# Side-chain swaps in a nanobody modelled against an anti-sigma factor antagonist

The target is an anti-sigma factor antagonist from Streptomycetaceae.

Target sequence: MGRGGDDSARPVEVAVRRSGGAMVLAVRGELDLDSFEPLRAALSEAVRQDASLVVVDMSQVTFCDSSTMNVLLRADADLGPGRLRIAAPSPFVARLFGLVGLQMVLPLRDTVEEALAGSEDLA

Starting nanobody, numbered sequentially along the chain: EVQLVESGGGLVKPGGSLRLSCAASGRTSRIIIMAWFRQAPGKEREFVSAINFGGITFYADSVKGRFTISRDNAKNSLYLQMNSLRAEDTAVYYCAATYYIADVRDRNTFGYWGQGTLVTVSS

Co-folded model of the target and the binder:
Amino acid sequence: MGRGGDDSARPVEVAVRRSGGAMVLAVRGELDLDSFEPLRAALSEAVRQDASLVVVDMSQVTFCDSSTMNVLLRADADLGPGRLRIAAPSPFVARLFGLVGLQMVLPLRDTVEEALAGSEDLA
Amino acid sequence: EVQLVESGGGLVKPGGSLRLSCAASGRTSRIIIMAWFRQAPGKEREFVSAINFGGITFYADSVKGRFTISRDNAKNSLYLQMNSLRAEDTAVYYCAATYYIADVRDRNTFGYWGQGTLVTVSS
Repeated sequence: MGRGGDDSARPVEVAVRRSGGAMVLAVRGELDLDSFEPLRAALSEAVRQDASLVVVDMSQVTFCDSSTMNVLLRADADLGPGRLRIAAPSPFVARLFGLVGLQMVLPLRDTVEEALAGSEDLA
Repeated sequence: EVQLVESGGGLVKPGGSLRLSCAASGRTSRIIIMAWFRQAPGKEREFVSAINFGGITFYADSVKGRFTISRDNAKNSLYLQMNSLRAEDTAVYYCAATYYIADVRDRNTFGYWGQGTLVTVSS
């Protein structure tokens, strides 16, 4: 198991909760090729359960690389249109998304509350 | 299921200009990168130019300064303005697309391809 860098003692954690009919995946840590598996697995489970809305809470995510962005894009494709939203990315992470135009494909919201809002009439 | 249809190829004199178009249809809202590749007789298909959904452009060294890629997201169309054409630009030009962040120069990362349009640069 290849873990690089100077702080390999802090793995990525994903906490799953329900909010009404939506699933909220609260992610903590630095997301890259070596660490994204807990997020990938949680998203895969949400797809298997046919979740009507999945919100990925990135408020405690400190880094997100292109490999993780592809995990998000794959989950979006598997869920179908309008069923994956990103909440609370830091200004730094949001800037990384902007370089590839990720926000044009995946809705970004400032808070989990905003990401959950209007789920029945916004998509 | 994205369909790509190129147009605008033809016969042109050295030093001339040509504008290629690629119309995308089907599930186009998720396309994150579109690109042009070309293939001359007896050669491998090679990268020409790409543009991501964020608007960042990429060019092969052989075409920098002569070719300009652009994308119209509202029309789901990709364009290649080719100026100062040379005999070595003679090739079938292919439009390509992918839903994922990838090395734009690697043709194997693109899942969707058009049928190609022939550009001939000859006296």

Every effect described here rests on a computed assessment of a predicted interface, so neither structures nor outcomes are measured.

## Mutant 1

With arginine 30 to phenylalanine and phenylalanine 53 to tyrosine, the binder likely ranks below the starting design, which is the current lead. Originally, Arg30 in CDR1 forms a salt bridge with target Asp76, and Phe53 in CDR2 rests against target Met104 and Val105. The mutant cannot be placed reliably on the target, and this comparison does not separate the two swaps.

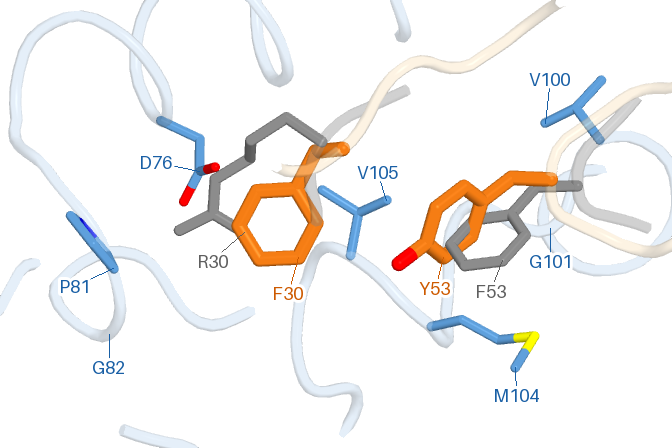
Arginine 30 to phenylalanine and phenylalanine 53 to tyrosine, with old side chains in gray, new ones in orange, and target residues including Asp76, Met104 and Val105 in blue. The close-ups each come from a single predicted structure, whose polar contacts are dashed; only those that persist from model to model count as bonds in the text.

## Mutant 2

On its own, arginine 30 to phenylalanine is predicted to be strongly unfavorable for binding. An uncharged ring cannot replace the salt bridge to target Asp76, and no dependable bound arrangement emerges. The charge pair therefore appears to be an important anchor for CDR1.

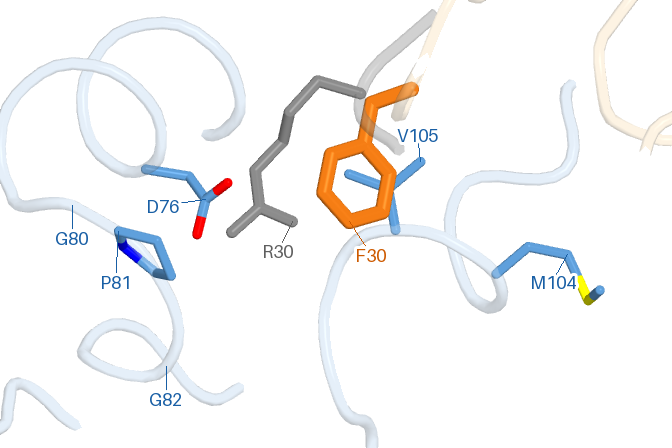
Arginine 30 to phenylalanine, shown with target Asp76, Gly80, Pro81 and Gly82.

## Mutant 3

In silico, the affinity of the asparagine 52 to leucine mutant declines sharply relative to the current lead. Asn52 in CDR2 hydrogen-bonds to the backbone of target Leu99 and lies against target Val100. Leucine is similar in size but has no polar group to make that bond, which may be why its complex is poorly defined.

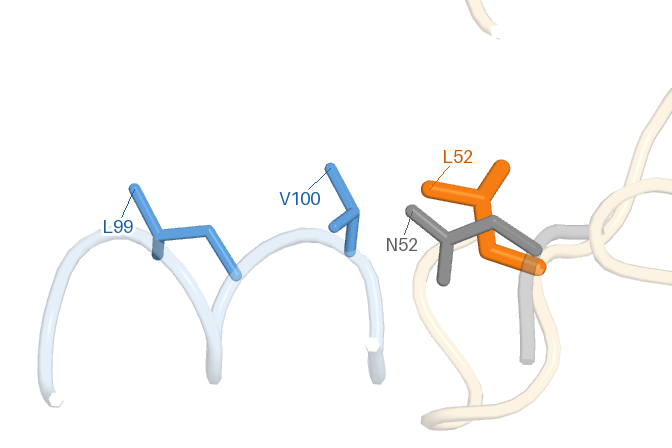
Asparagine 52 to leucine, overlaid on the current lead's pose beside target Leu99 and Val100.

## Mutant 4

Computed against the current lead, glycine 54 to asparagine is strongly negative for binding. Gly54 in CDR2 makes a backbone-to-backbone hydrogen bond with target Val100, whereas the mutant's position on the target is uncertain. Glycine permits close approach and unusual backbone angles, and this bond may depend on either.

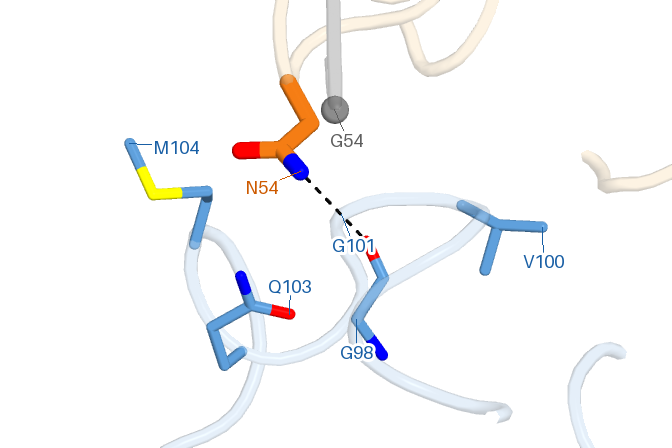
Glycine 54 to asparagine, shown with target Gly98, Val100, Gly101 and Met104.

## Mutant 5

For asparagine 52 to threonine, the modelled affinity is much lower than that of the current lead. No trustworthy pose is obtained. Threonine can donate a hydrogen bond, but its shorter, branched side chain may not reach the backbone of target Leu99. Together with the leucine result, this suggests that binder position 52 needs both the polarity and the geometry of asparagine.

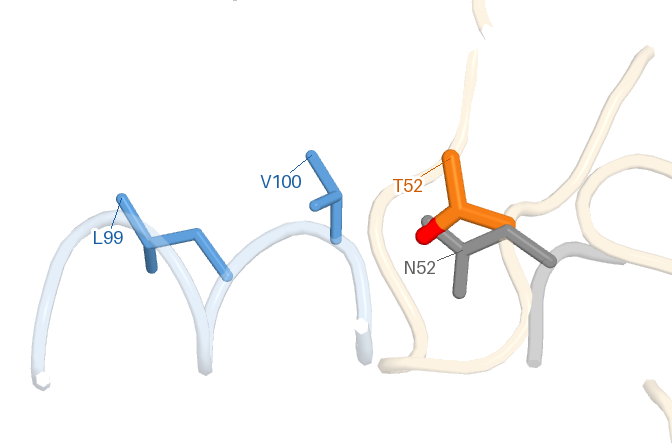
Asparagine 52 to threonine, beside target Leu99 and Val100.

## Mutant 6

Glycine 54 to alanine is classed as affinity-reducing in the prediction. The complex is too uncertain to show whether the backbone bond to target Val100 survives. The penalty is smaller than with asparagine, consistent with a tight site where even a methyl group is unwelcome and a larger side chain costs more.

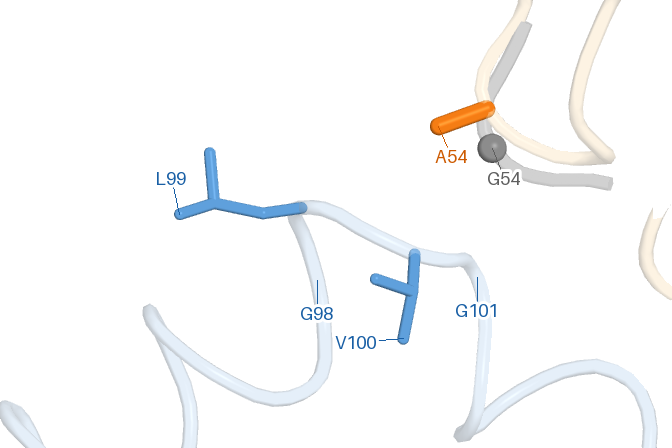
Glycine 54 to alanine, shown with target Gly98, Leu99, Val100 and Gly101.

## Mutant 7

With serine 29 to tyrosine and phenylalanine 58 to tyrosine, the binder is expected to rank below the current lead. Ser29 in CDR1 only grazes target Val105, and Tyr29 adds an equally faint touch on target Pro81. Position 58 in CDR2 makes no consistent contact with either side chain. Elsewhere, binder Asn52 loses its packing against target Val100, which suggests an indirect disturbance that cannot be assigned to one swap.

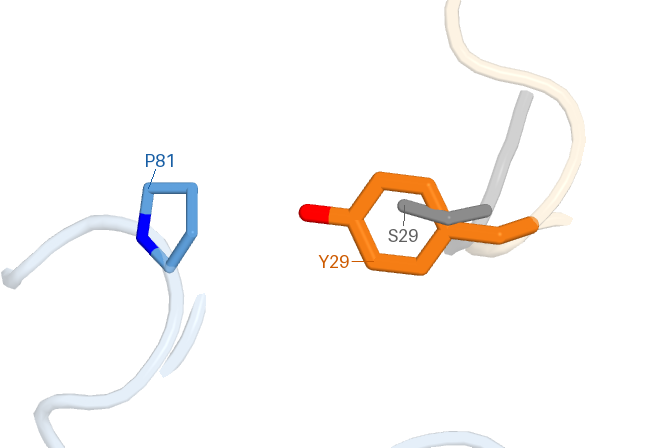
Serine 29 to tyrosine, shown with target Pro81.

## Mutant 8

Tyrosine 100 to phenylalanine is computed to be unfavorable for binding. Tyr100 in CDR3 lies against the helical target residues Asn70, Leu73 and Arg74, while the mutant has no well-determined placement. The swap removes only a hydroxyl group. That group may suit this partly polar surface, although no specific hydrogen bond accounts for the loss.

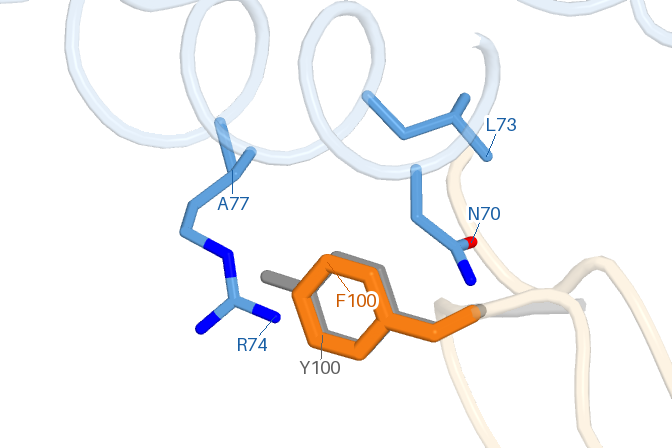
Tyrosine 100 to phenylalanine, shown with target Asn70, Leu73, Arg74 and Ala77.

## Mutant 9

In silico, isoleucine 101 to glutamine causes a steep fall in affinity relative to the current lead. Ile101 in CDR3 nestles among target Ser66, Met69, Leu73 and Val100, and its backbone hydrogen-bonds to target Asn70. The mutant yields no convincing complex, plausibly because burying an amide in this largely nonpolar patch is costly.

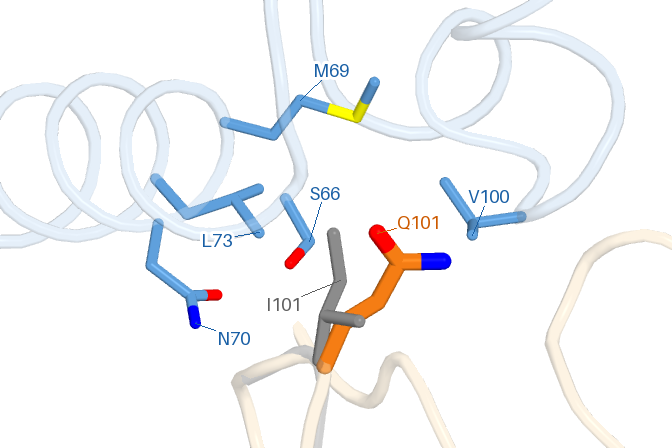
Isoleucine 101 to glutamine, superimposed on the current lead's pose among target Ser66, Met69, Asn70, Leu73 and Val100.

## Mutant 10

The computed outcome of phenylalanine 53 to threonine is positive for binding, and this mutant becomes the current lead. Binder Phe53 offers only nonpolar contact with target Met104 and Val105. Thr53 gives up Val105, keeps Met104 and hydrogen-bonds to the backbone of target Val100 and Gly101. The new bonds, or relief from the bulky ring, probably outweigh the lost contact.

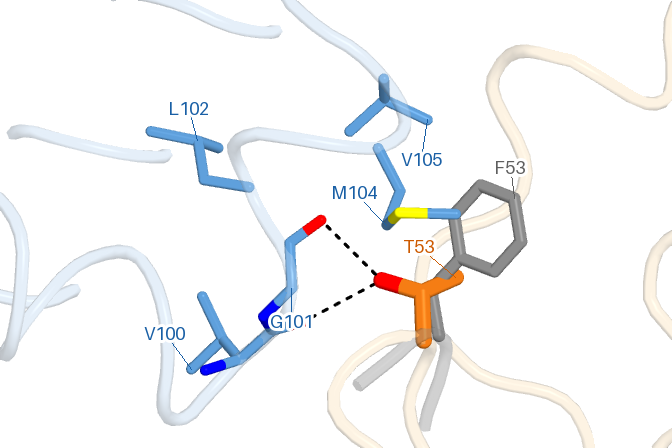
Phenylalanine 53 to threonine, shown with target Val100, Gly101, Met104 and Val105.

## Mutant 11

After threonine 53 to arginine, the predicted affinity is higher than that of the current lead, and the swap is carried forward. Binder Arg53 stays against target Met104 but lacks threonine's hydrogen bonds, so those bonds appear dispensable. Meanwhile, Ile32 in CDR1 gains contact with target Leu73. The benefit may come from this adjusted fit, or from arginine's long aliphatic stem lying against the methionine.

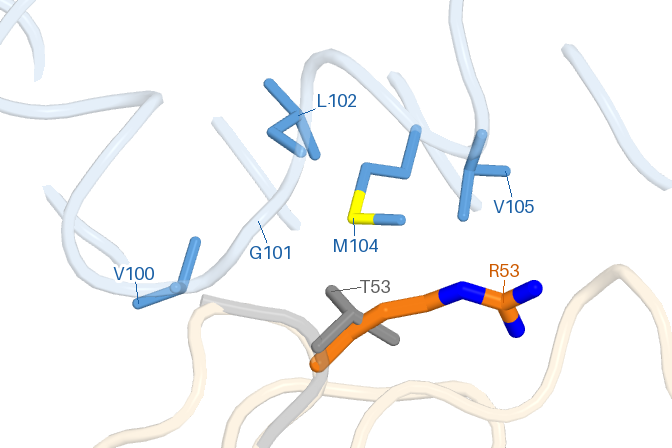
Threonine 53 to arginine, shown with target Val100, Gly101 and Met104.

## Mutant 12

Together, serine 29 to isoleucine and tyrosine 100 to methionine are modelled as affinity-reducing. Binder Ile29, like serine, merely brushes target Val105, and binder Met100 meets target Asn70, Leu73 and Arg74 just as tyrosine does. The contacts thus leave the decline unexplained. A flexible chain may cover the helix less well than a ring, but neither swap is tested alone.

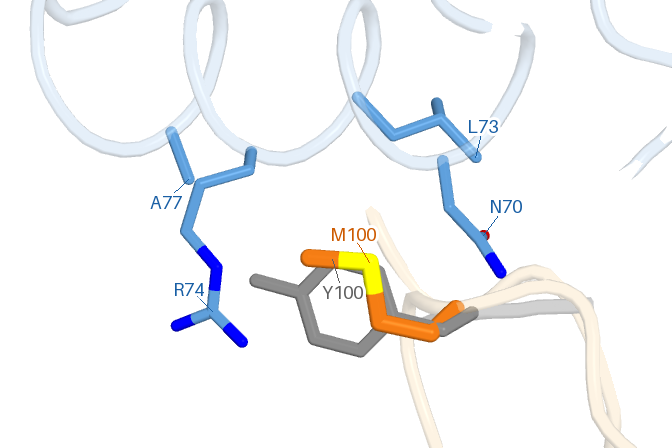
Tyrosine 100 to methionine, shown with target Asn70, Leu73, Arg74 and Ala77.

## Mutant 13

With isoleucine 32 to valine, the binder likely ranks below the current lead. Binder Ile32 spans target Leu73 and Val105, whereas Val32, one carbon smaller, reaches only Leu73. Binder Arg53 picks up a contact with target Gly101, but this apparently does not make up for the shorter reach.

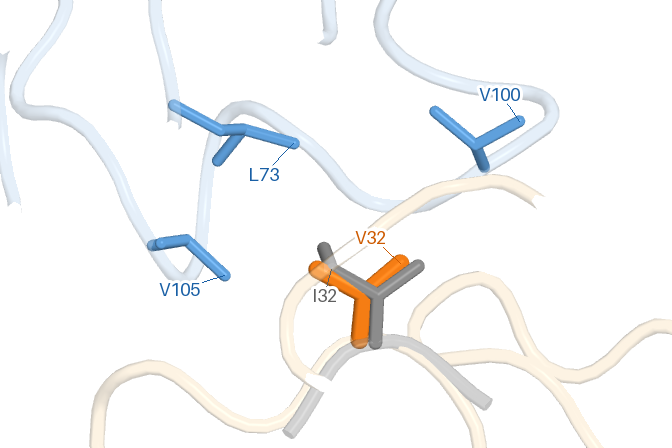
Isoleucine 32 to valine, shown with target Leu73, Val100 and Val105.

## Mutant 14

Arginine 53 to leucine combined with isoleucine 101 to valine is predicted to be favorable for binding, and both swaps enter the current lead. Binder Leu53 retains the contact with target Met104 and adds target Gly101. Binder Val101 no longer reaches target Leu73, but keeps target Ser66, Met69 and Val100, along with its backbone bond to target Asn70. Both aliphatic side chains seem suited to these mostly nonpolar surfaces, though the gain can be credited only to the pair.

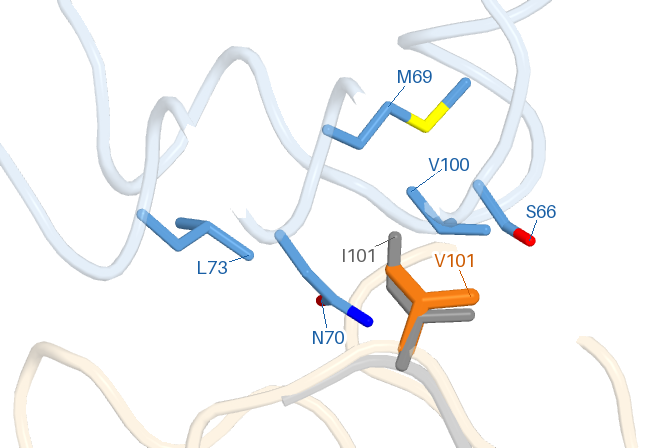
Isoleucine 101 to valine, among target Ser66, Met69, Asn70, Leu73 and Val100.

## Mutant 15

In silico, the affinity of the valine 101 to asparagine mutant drops far below that of the current lead. Binder Val101 presents a hydrocarbon surface to target Met69 and Val100, and with asparagine the binding mode is unresolved. Because the longer glutamine also fares badly, polarity is a more likely cause than length.

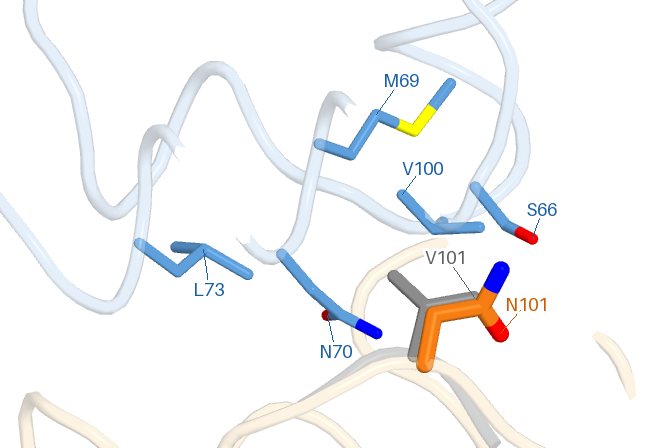
Valine 101 to asparagine, overlaid on the current lead's pose with target Ser66, Met69, Asn70, Leu73 and Val100.

## Mutant 16

Computed against the current lead, leucine 53 to asparagine is strongly negative for binding. Binder Asn53 touches the same target residues, Gly101 and Met104, so the contacts alone do not explain the loss. Nor does polarity as such, since threonine and arginine each improve on their predecessor. One possibility is that this short amide sheds water without gaining a hydrogen bond in return.

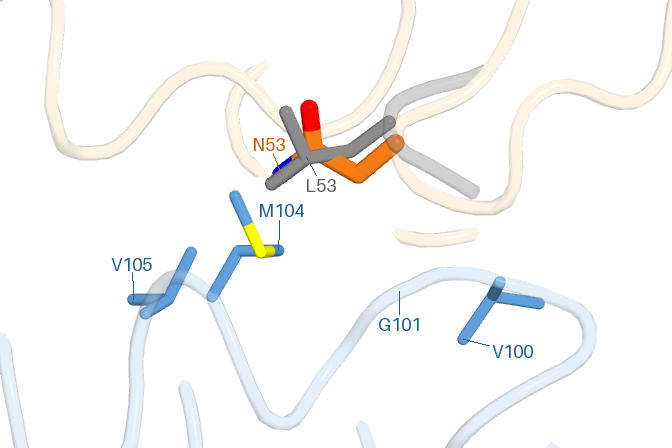
Leucine 53 to asparagine, shown with target Val100, Gly101, Met104 and Val105.

## Mutant 17

For valine 101 to histidine, the expected affinity is much lower than that of the current lead. The mutant cannot be positioned with confidence. A rigid, polar imidazole probably fits poorly where valine sits among target Ser66, Met69 and Val100, in line with the results for both amides.

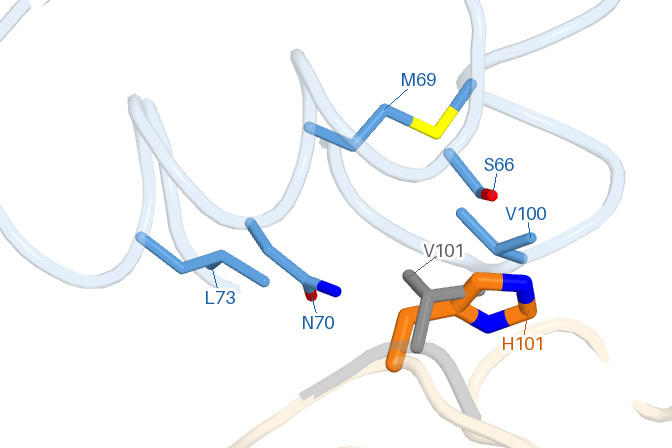
Valine 101 to histidine, shown with target Ser66, Met69, Asn70, Leu73 and Val100.

## Mutant 18

The prediction marks leucine 53 to tyrosine as affinity-reducing. Binder Tyr53 keeps the contacts with target Gly101 and Met104 and extends to target Val105, so touching more of the target is not enough. Phenylalanine also reaches Val105 and ranks below threonine, which suggests that aromatic bulk is an imperfect fit here.

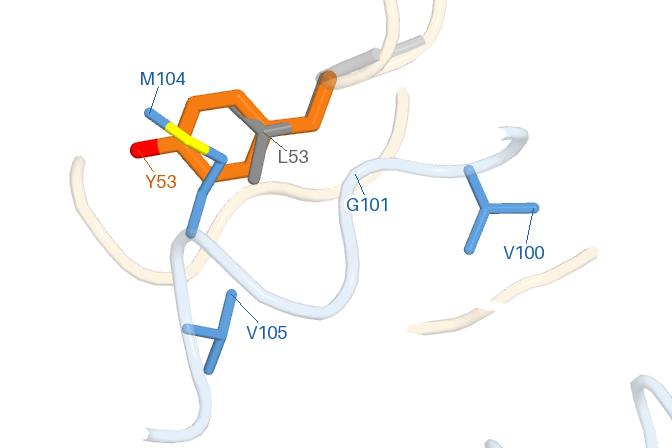
Leucine 53 to tyrosine, shown with target Val100, Gly101, Met104 and Val105.

## Final design and target preferences

The best design overall is mutant 14: EVQLVESGGGLVKPGGSLRLSCAASGRTSRIIIMAWFRQAPGKEREFVSAINLGGITFYADSVKGRFTISRDNAKNSLYLQMNSLRAEDTAVYYCAATYYVADVRDRNTFGYWGQGTLVTVSS

It differs from the start by phenylalanine 53 to leucine and isoleucine 101 to valine. It ranks far above the start in predicted binding, and its interface is modelled with confidence.

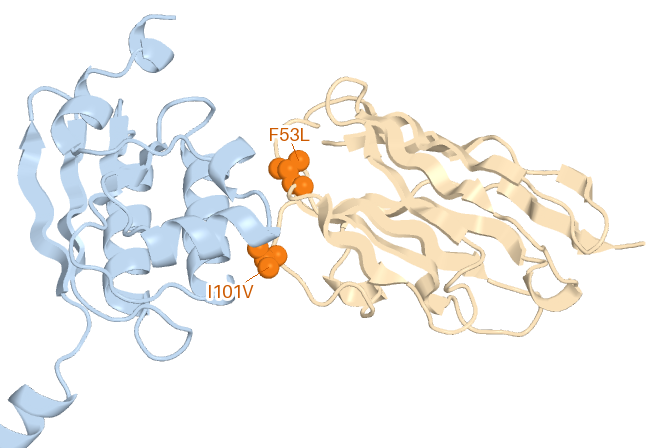
The whole final complex, with the target in pale blue, the binder in pale orange and the side chains that differ from the start as orange spheres.

The predictions favor a binder that covers the target's nonpolar helical surface and secures it with a few polar anchors. In CDR1, they favor Arg30, paired with target Asp76 and resting on target Ala77, and the full length of Ile32 against target Leu73. In CDR2, they favor Asn52 and Gly54 for hydrogen bonds to the backbone of target Leu99 and Val100. Binder Ile56 also lies on target Leu99, although no swap tests it. Binder position 53 accepts more varied chemistry, with leucine against target Gly101 and Met104 in the best combination. In CDR3, the preference is for Tyr100 across target Asn70, Leu73 and Arg74, followed by valine or isoleucine facing target Met69 and Val100.

By the same predictions, a binder should avoid losing the salt bridge at position 30, shortening Ile32, replacing Asn52, adding a side chain at 54, or placing a polar residue at 101. Asparagine and aromatic rings are disfavored at 53, as is removing the hydroxyl of Tyr100. The paired swaps involving the peripheral binder positions 29 and 58 offer no predicted gain.